# Fitting an antibody to a FaeA-like protein

A helix-borne tyrosine stands out among the charged and small hydrophobic residues of this site. It belongs to our target, a FaeA-like family protein from Enterobacterales, and the binder is an antibody Fv. All structures and binding effects here are computed, not measured.

Target: MYSERKLRTLKKREILQALTELCKDLNSETPSGSTLPELEFWPKTRQIADRCDASIYVTRAILLQLEEEGKVIKSPQLYFNSLRWFIKKAHS

Starting antibody: VH: EVQLQQSGAELVKPGASVKLSCTASGFTSTSSSTHWVKQRPEQGLEWIGRIYLGYGETKYDPKFQGKATITADTSSNSAYLQLSSLTSEDTAVYYCSRPDDDVPLAYWGQGTLVTVSA VL: DIQMTQSPSSLSASLGGKVTITCKASQDVLKDVAWYQHKPGKGPRLLIHYTNKLEPGIPSRFSGSGSGRDYSFSISNLEPEDIATYYCLQQFFMKTFGGGTKLEIK

Computed backbone of the complex, before any changes:
Amino acid sequence: MYSERKLRTLKKREILQALTELCKDLNSETPSGSTLPELEFWPKTRQIADRCDASIYVTRAILLQLEEEGKVIKSPQLYFNSLRWFIKKAHS
Amino acid sequence: EVQLQQSGAELVKPGASVKLSCTASGFTSTSSSTHWVKQRPEQGLEWIGRIYLGYGETKYDPKFQGKATITADTSSNSAYLQLSSLTSEDTAVYYCSRPDDDVPLAYWGQGTLVTVSA
Amino acid sequence: DIQMTQSPSSLSASLGGKVTITCKASQDVLKDVAWYQHKPGKGPRLLIHYTNKLEPGIPSRFSGSGSGRDYSFSISNLEPEDIATYYCLQQFFMKTFGGGTKLEIK
């Protein structure tokens, strides 16, 4: 049985990796560190949740923690009924 | 209208294998997950695993590693559960399930009864 | 690996009454608990997700609450169609159903 702290850490890592993979192709088209893709192309919370076998609510809660830690960027408001997320690059 | 249609009941012998199907209609996305759930007679529900249709990635409860194999055919909007080396413990109703926008196990098929008998 | 201990395993109650079912998780599941109604011959029906969020079309006499490891589900003003087996589900890490509660109406 995993401890509560270990399970939370594994889920957080899973979510960060899923977002990183979803952003991968978008980054190849965007200059490093200068501009971000249009919000309509940013991954939705649901896309991340599906890859992590998590509910949208747990996924959103953990993404908000990652945003507070400076590891992800959150859209300022909903876009087509969903918050949008993007990965921050190293040295953010 | 969203529907999950499962294949018909199976009567199989111990040691054999069986492959169950779940066909989705009315869904607008092919990048979603399909989950499988087992219910033995007079017992509760057990999550077996799922396949993520967009990439074909699978995940299983450890209890079903080596017993269950989940596959999919995106061109027919179908997912499959194969059960190998059948024993009486595998006699159960098997459900497929797919997410909505909020919940992983939102839509459910009608169930497929598998009976393992000599 | 997360266990869900559901209580009681069976219930008998009167029409118009109220019942409460509990689930205790072996670890914090971050409120990611859903409740299902299951009748013979049909797939389970989702009633509530994320502790207390009612699904569309589900009457408000169904409710849920909880946090951490401790979760509750209640049906008030019991009706004959509420005869079913009810399951909790945690979905924070893997998916674990509780053992189920058979509800009978006397």
């Amino acid at each position: 049985m995993y401890s509560e702290r270990k399970l939370r850490t594994l889920k957080k890592r899973e979510i960060l990796q899923a977002l990183t993979e979803l952003c991968k192709d978008l980054n190849s088209e965007t200059p490093s560190g200068s501009t971000l893709p249009e919000l309509e192309f940013w991954p939705k919370t649901r896309q991340i949740a599906d890859r992590c076998d998590a509910s949208i609510y747990v996924t959103r809660a953990i993404l908000l923690q990652l945003e507070e830690e400076g590891k992800v960027i959150k859209s300022p408001q909903l876009y087509f009924n969903s918050l949008r997320w993007f990965i921050k690059k190293a040295h953010s | 209208e969203v529907q999950l249609q499962q294949s018909g009941a199976e009567l199989v012998k111990p040691g054999a294998s069986v492959k169950l199907s779940c066909t989705a209609s009315g869904f607008t996305s092919t990048s979603s997950s399909t989950h499988w759930v087992k219910q033995r007679p007079e017992q509760g529900l057990e999550w077996i695993g799922r396949i993520y249709l967009g990439y074909g990635e699978t995940k299983y409860d450890p209890k079903f590693q080596g017993k269950a194999t989940i596959t999919a055919d995106t061109s027919s909007n179908s997912a499959y559960l194969q059960l190998s080396s059948l024993t009486s413990e595998d006699t159960a109703v098997y459900y497929c399930s797919r997410p909505d926008d909020d919940v992983p196990l939102a839509y459910w098929g009608q169930g497929t009864l598998v009976t393992v008998s000599a | 690996d997360i266990q869900m201990t559901q209580s009681p395993s069976s219930l008998s109650a009167s029409l118009g009454g109220k019942v409460t079912i509990t689930c205790k998780a072996s670890q914090d599941v971050l409120k990611d608990v859903a409740w299902y109604q299951h009748k013979p011959g049909k797939g389970p029906r989702l009633l509530i997700h994320y502790t207390n969020k009612l699904e569309p079309g589900i009457p408000s006499r169904f409710s849920g609450s909880g946090s951490g490891r401790d979760y509750s589900f209640s049906i008030s003003n019991l009706e004959p169609e509420d005869i079913a087996t009810y399951y909790c589900l945690q979905q924070f890490f893997m998916k674990t159903f509780g053992g189920g509660t058979k509800l009978e109406i006397k």

Numbering runs sequentially along each chain. Antibody residues are labelled heavy-chain or light-chain, and the partners they contact belong to the target.

## Step 1

We begin with light-chain Asp28Arg + Tyr50Phe + Lys53Arg. Asp28 hydrogen-bonds through its backbone to target Glu4, despite their like charges, while Tyr50 and Lys53 rest against target Tyr57.

The trio makes predicted binding weaker. The model cannot place the complex reliably, so contacts offer no explanation. The starting design stays.

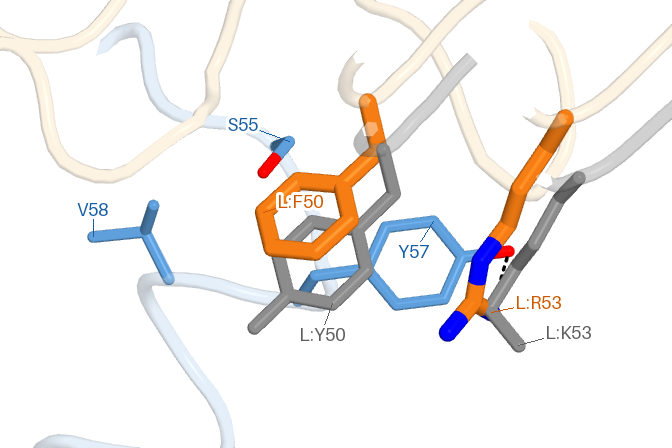
Light-chain Tyr50Phe + Lys53Arg near target Tyr57, with old side chains gray, new ones orange and target residues blue. The close-ups each come from a single predicted structure, whose polar contacts are dashed; only those that persist from model to model count as bonds in the text.

## Step 2

Next comes heavy-chain Tyr55Asn + Pro99Arg + light-chain Phe93Tyr. Tyr55 lies against target Arg51, Pro99 grazes Asp50, and Phe93 sits on Leu7.

The modelled interface is plausibly far more stable, and all three mutations carry forward. Arg99 forms a salt bridge with target Asp50, packs on Ala49 and hydrogen-bonds to the Ala54 backbone. Tyr93 keeps its Leu7 contact, while Asn55 only brushes Arg51. A positive charge meeting an acidic patch probably helps, though the mutations share the credit.

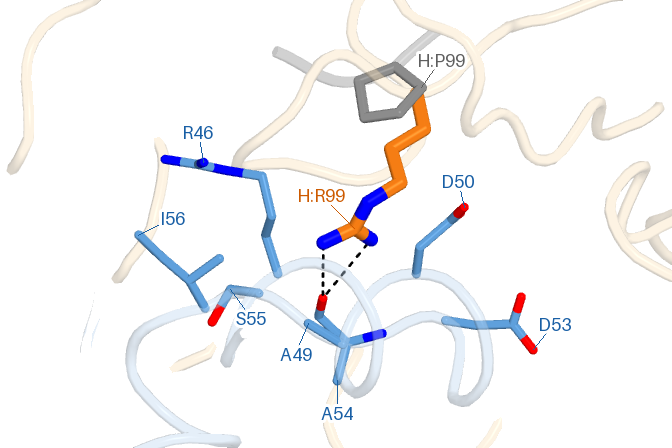
Heavy-chain Pro99Arg with target Ala49, Asp50 and Ala54.

## Step 3

In heavy-chain Ser32Thr + Tyr52Asn + Asp101Ser, Ser32 starts with a backbone hydrogen bond to target Asp50, Tyr52 covers Asp50 and Arg51, and Asp101 touches Arg46.

Once these are introduced, the antibody is predicted to bind neither more tightly nor more weakly, so they are dropped. All three new residues make only glancing contact, suggesting the old contacts are dispensable.

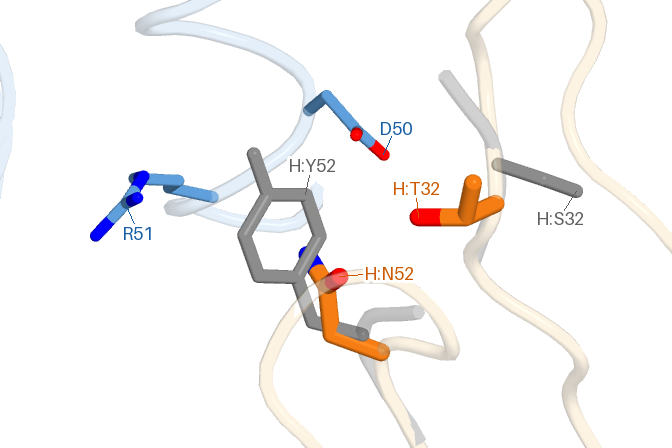
Heavy-chain Tyr52Asn + Ser32Thr beside target Asp50 and Arg51.

## Step 4

Light-chain His49Tyr + Tyr50Asn + Lys53Asp changes three residues that all press on target Tyr57.

Against the best design so far, the computed outcome is strongly negative for binding, and the set is discarded. No dependable pose emerges, but reshaping this pocket may leave the target's ring poorly supported.

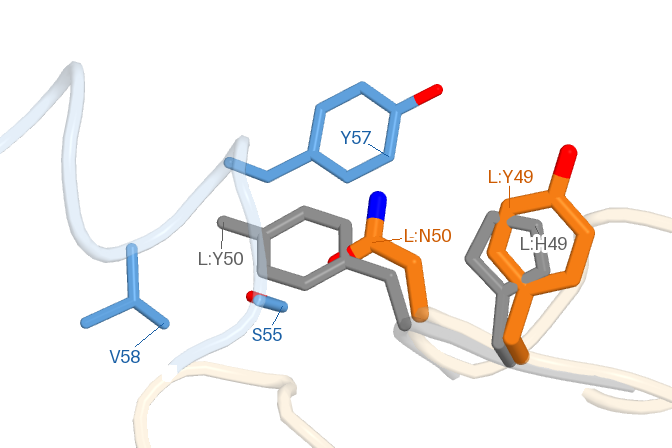
Light-chain Tyr50Asn + His49Tyr around target Tyr57 and Val58.

## Step 5

Now we try heavy-chain Ser31Asn + light-chain Asp32Glu + Phe92Trp. Ser31 skims target Asp50, Asp32 hydrogen-bonds to Ser55 and touches Val58, and Phe92 lies across Leu7, Arg8, Lys11 and Val58.

The binder bearing these is predicted to engage more tightly and becomes the best design so far. Trp92 additionally reaches target Ile62, Glu32 adds packing against Ser55, and Asn31 still only skims. The two larger light-chain residues likely fill the surface better.

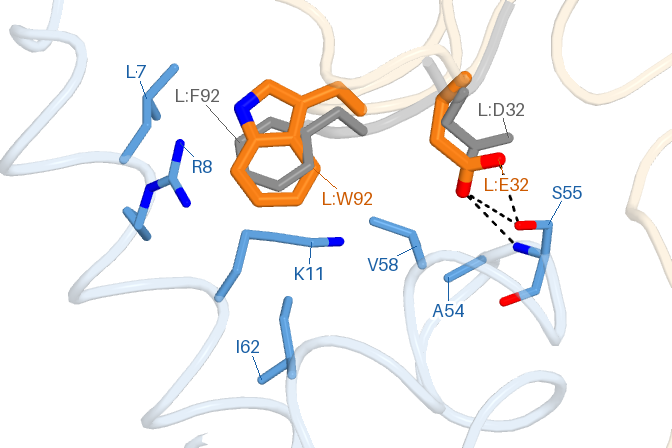
Light-chain Phe92Trp + Asp32Glu with target Leu7, Ser55, Val58 and Ile62.

## Step 6

Heavy-chain Asn31Glu + Ser33Tyr + light-chain Trp92Phe alters that tryptophan, the lightly touching Asn31, and a serine hydrogen-bonded to target Asp50.

The combination makes predicted binding weaker and is set aside. Phe92 loses target Arg8, Val58 and Ile62. Tyr33 contacts Arg51 and Asp53 instead of Asp50, and heavy-chain Tyr52 loses its packing. Both a smaller ring at 92 and crowding at 33 could contribute.

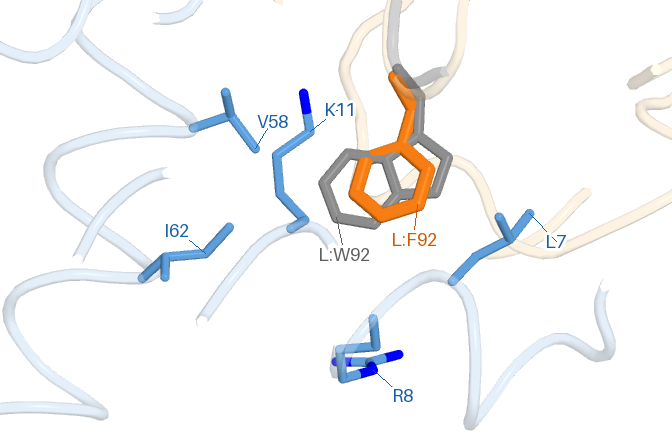
Light-chain Trp92Phe with target Leu7, Arg8, Lys11, Val58 and Ile62.

## Step 7

The mutations are heavy-chain Tyr52His + Arg99Pro + light-chain Gln27Arg. Tyr52 covers target Asp50 and Arg51, Arg99 bonds to the Ala49 and Ala54 backbones, and Gln27 contacts Tyr2 and Glu4.

The modelled interface is plausibly far less stable, so none is kept. His52 gains a hydrogen bond to target Asp50 and Arg27 packs more widely, but Pro99 hardly makes contact. Heavy-chain Asp102 and Pro104 lose contacts too, hinting that proline reshapes their loop.

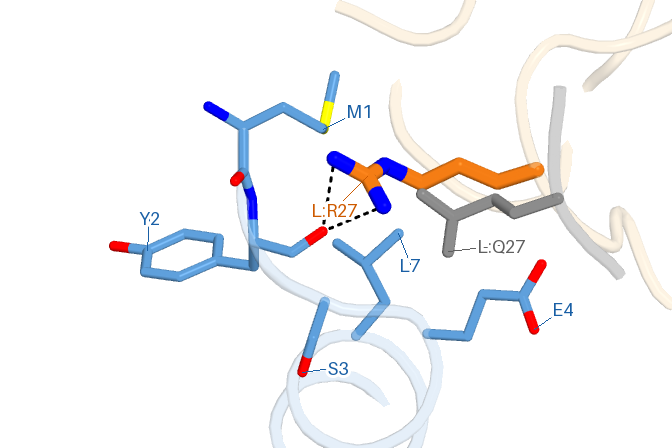
Light-chain Gln27Arg beside target Tyr2, Ser3, Glu4 and Leu7.

## Step 8

Next is heavy-chain Asn31Leu + Asp102Gln + light-chain Tyr93Met. Asn31 brushes target Asp50, Asp102 pairs with Arg46 and bonds backbone-to-backbone with Ile56, and Tyr93 touches Tyr2 and Leu7.

With these in place, the binder is predicted to be no tighter or weaker, and we leave them behind. Gln102 loses the salt bridge but keeps the backbone bond, which may matter more. Met93 trades target Tyr2 for Lys11.

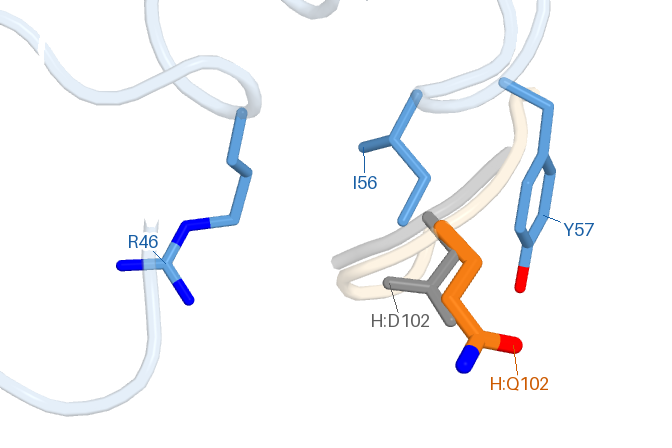
Heavy-chain Asp102Gln with target Arg46 and Ile56.

## Step 9

Heavy-chain Tyr52Trp + light-chain Asp28Glu + Tyr50Phe changes residues that meet, respectively, target Asp50 and Arg51, the Glu4 side of the site, and Tyr57.

The computed outcome is sharply negative for binding, and the set is rejected. Both rings keep their partners, and Glu28 gains a salt bridge to target Arg8 while sitting near the like-charged Glu4. However, heavy-chain Asp102 loses its backbone bond to Ile56. The bulky tryptophan or missing hydroxyl may shift the fit, but the cause is unclear.

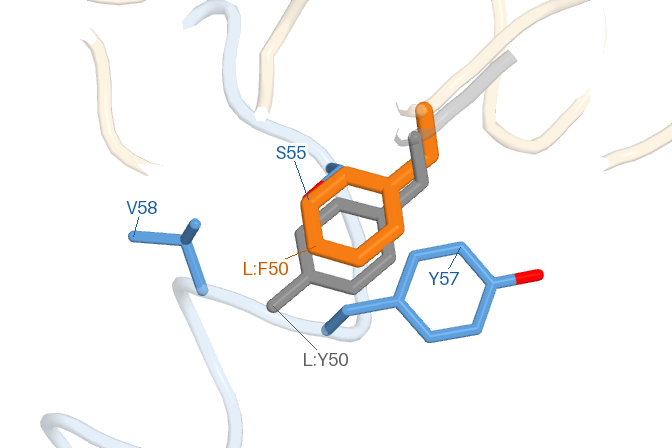
Light-chain Tyr50Phe against target Tyr57 and Val58.

## Step 10

In heavy-chain Asn31Asp + Arg99Pro + light-chain Tyr50Asp, the outgoing residues graze target Asp50, grip the Ala49–Ala54 stretch, and lean on Tyr57, respectively.

This binder is predicted to engage far less tightly than the best design so far, which stands. Its pose is uncertain. Adding acid and removing a positive charge near target Asp50 may hurt, as may losing the ring beside Tyr57.

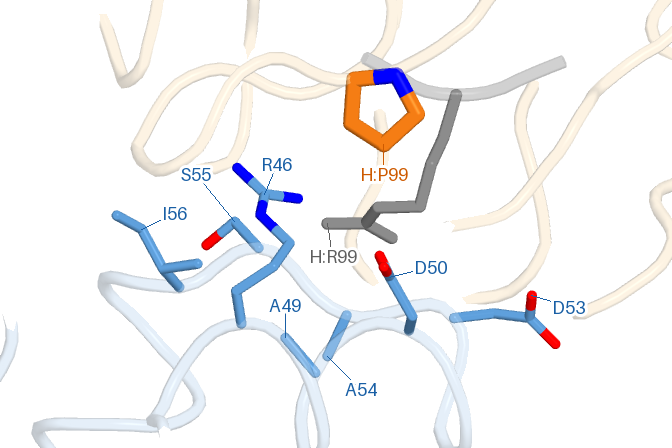
Heavy-chain Arg99Pro with target Ala49, Asp50 and Ala54.

## Step 11

Heavy-chain Ser32Tyr + Ser33Lys + light-chain Asp28Asn replaces two serines hydrogen-bonded to target Asp50 and an aspartate whose backbone bonds to Glu4.

The change makes predicted binding weaker and is not retained. Lys33 pairs with target Asp53 and Asn28 bonds to Glu4, but Tyr32 finds no lasting partner. As in step 6, heavy-chain Tyr52 loses its packing, suggesting large residues at 33 crowd their neighbours.

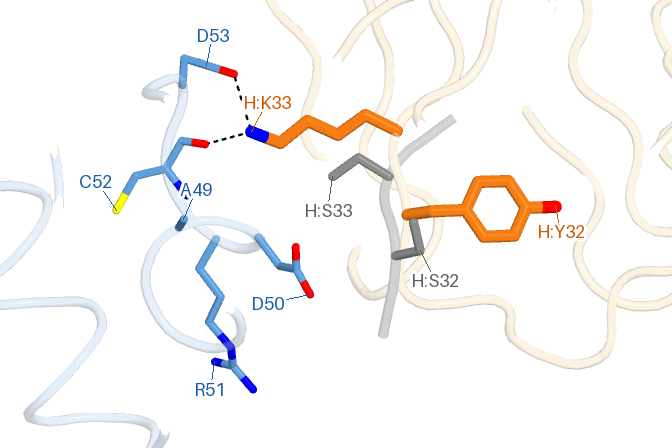
Heavy-chain Ser33Lys + Ser32Tyr near target Asp50 and Asp53.

## Step 12

We turn to heavy-chain Ser32Asn + Lys59His + Asp102Gly. Ser32 bonds to target Asp50, Lys59 forms salt bridges with Glu14 and Asp53, and Asp102 contacts Arg46 and Ile56.

The modelled interface is plausibly more stable, making this the best design so far. Asn32 and His59 have no persistent contacts, but Gly102 keeps the Ile56 backbone bond and adds one to Asp50. Heavy-chain Asn31 now bonds to the backbones of target Gln47 and Arg51. Glycine may let the loop settle closer.

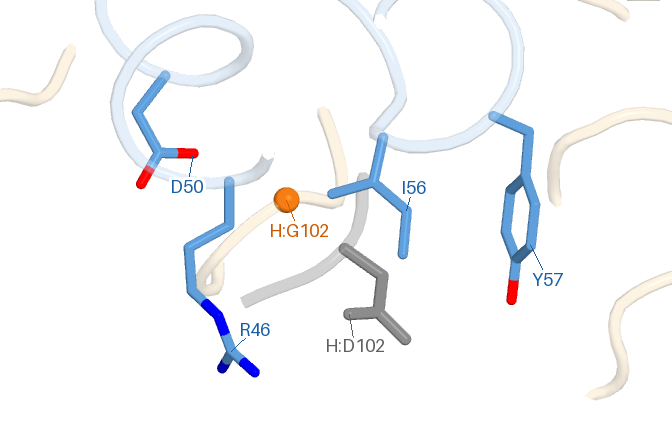
Heavy-chain Asp102Gly with target Arg46, Asp50 and Ile56.

## Step 13

The next set is heavy-chain Arg99Ala + light-chain Asp28Glu + Leu30Phe. Arg99 now bridges both target Asp50 and Asp53, Asp28 bonds to Glu4, and Leu30 touches Arg8.

Once mutated, the antibody is predicted to be about as tight a binder as before, so nothing carries forward. Ala99 loses the salt bridges, but Phe30 adds packing on target Glu4, and heavy-chain Asn32, Asp101 and Pro104 gain contacts. These may compensate, so arginine looks replaceable here.

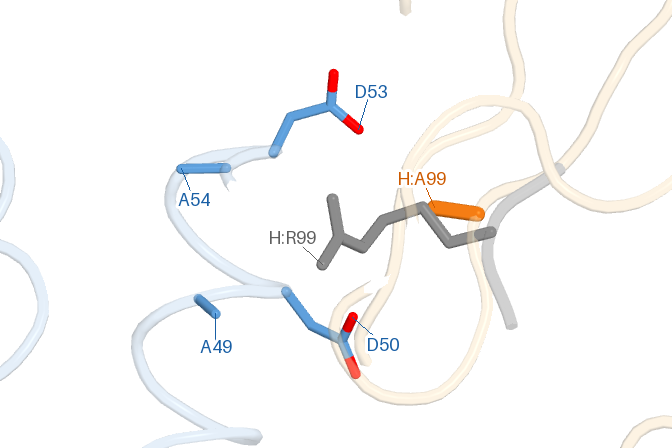
Heavy-chain Arg99Ala near target Asp50 and Asp53.

## Step 14

In heavy-chain Asn32Asp + Gly102Asp + light-chain Glu32Asp, Asn32 has no regular partner, Gly102 bonds to target Asp50 and Ile56, and Glu32 holds Ser55 and Val58.

The computed outcome is negative for binding, and the set is dropped. Heavy-chain Asp32 pairs with target Arg46 but sits near Asp50, and Asp102 loses the Asp50 bond. The shorter light-chain Asp32 misses the Ser55 backbone. Repulsion and reduced reach are plausible causes.

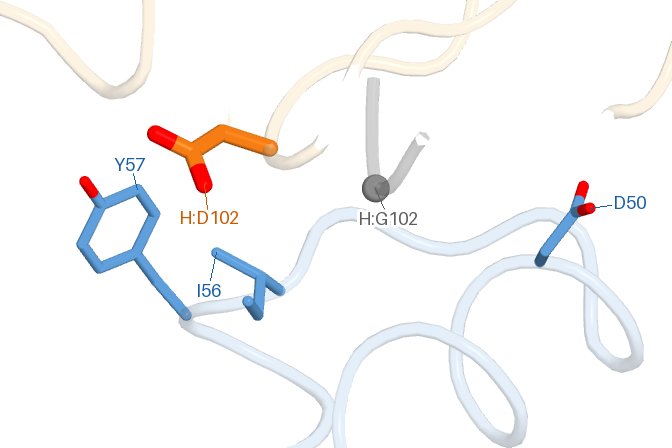
Heavy-chain Gly102Asp with target Asp50 and Ile56.

## Step 15

Heavy-chain Asn55Met + Pro104Arg + light-chain Glu32Ala replaces a faint contact with target Arg51, packing on Ala54 and Ser55, and hydrogen bonds to Ser55.

The resulting binder is predicted to engage much less tightly and is discarded. No trustworthy pose is available, but disturbing two contacts with target Ser55 at once may be costly.

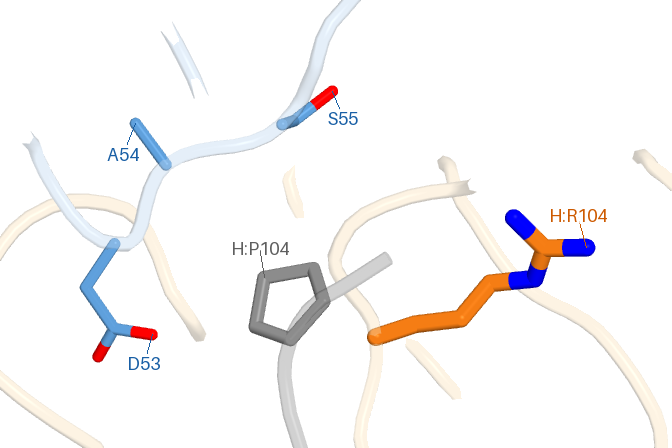
Heavy-chain Pro104Arg beside target Asp53, Ala54 and Ser55.

## What this target wants

The overall best is the step 12 design, with a confidently modelled interface and far better predicted binding than the start: VH: EVQLQQSGAELVKPGASVKLSCTASGFTSTNNSTHWVKQRPEQGLEWIGRIYLGNGETHYDPKFQGKATITADTSSNSAYLQLSSLTSEDTAVYYCSRRDDGVPLAYWGQGTLVTVSA VL: DIQMTQSPSSLSASLGGKVTITCKASQDVLKEVAWYQHKPGKGPRLLIHYTNKLEPGIPSRFSGSGSGRDYSFSISNLEPEDIATYYCLQQWYMKTFGGGTKLEIK

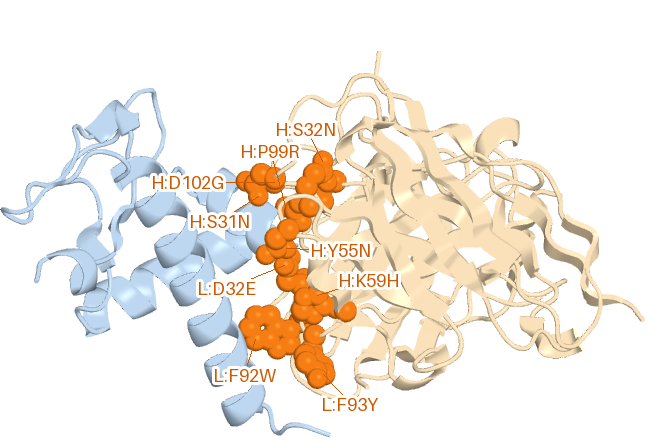
The final complex, with the target pale blue, the binder pale orange and mutated side chains as orange spheres.

Since mutations always came in threes, individual credit remains an inference. On the light-chain side, the predictions favor a large aromatic, Trp92, spanning target Leu7, Val58 and Ile62, and Glu32 reaching Ser55. They also favor keeping His49, Tyr50 and Lys53 around target Tyr57: every set that changed Tyr50 fared worse.

On the heavy-chain side, they favor polar Asn31 bonding to the target backbone, tiny Gly102 beside Asp50 and Ile56, and Pro104 against Ala54 and Ser55. Arg99 complements target Asp50 and Asp53, though alanine was tolerated in one combination.

The predictions argue against heavy-chain proline at 99, bulk at 33 and extra acid near target Asp50, and against shortening light-chain Glu32. A new salt bridge alone is no guarantee of better predicted binding.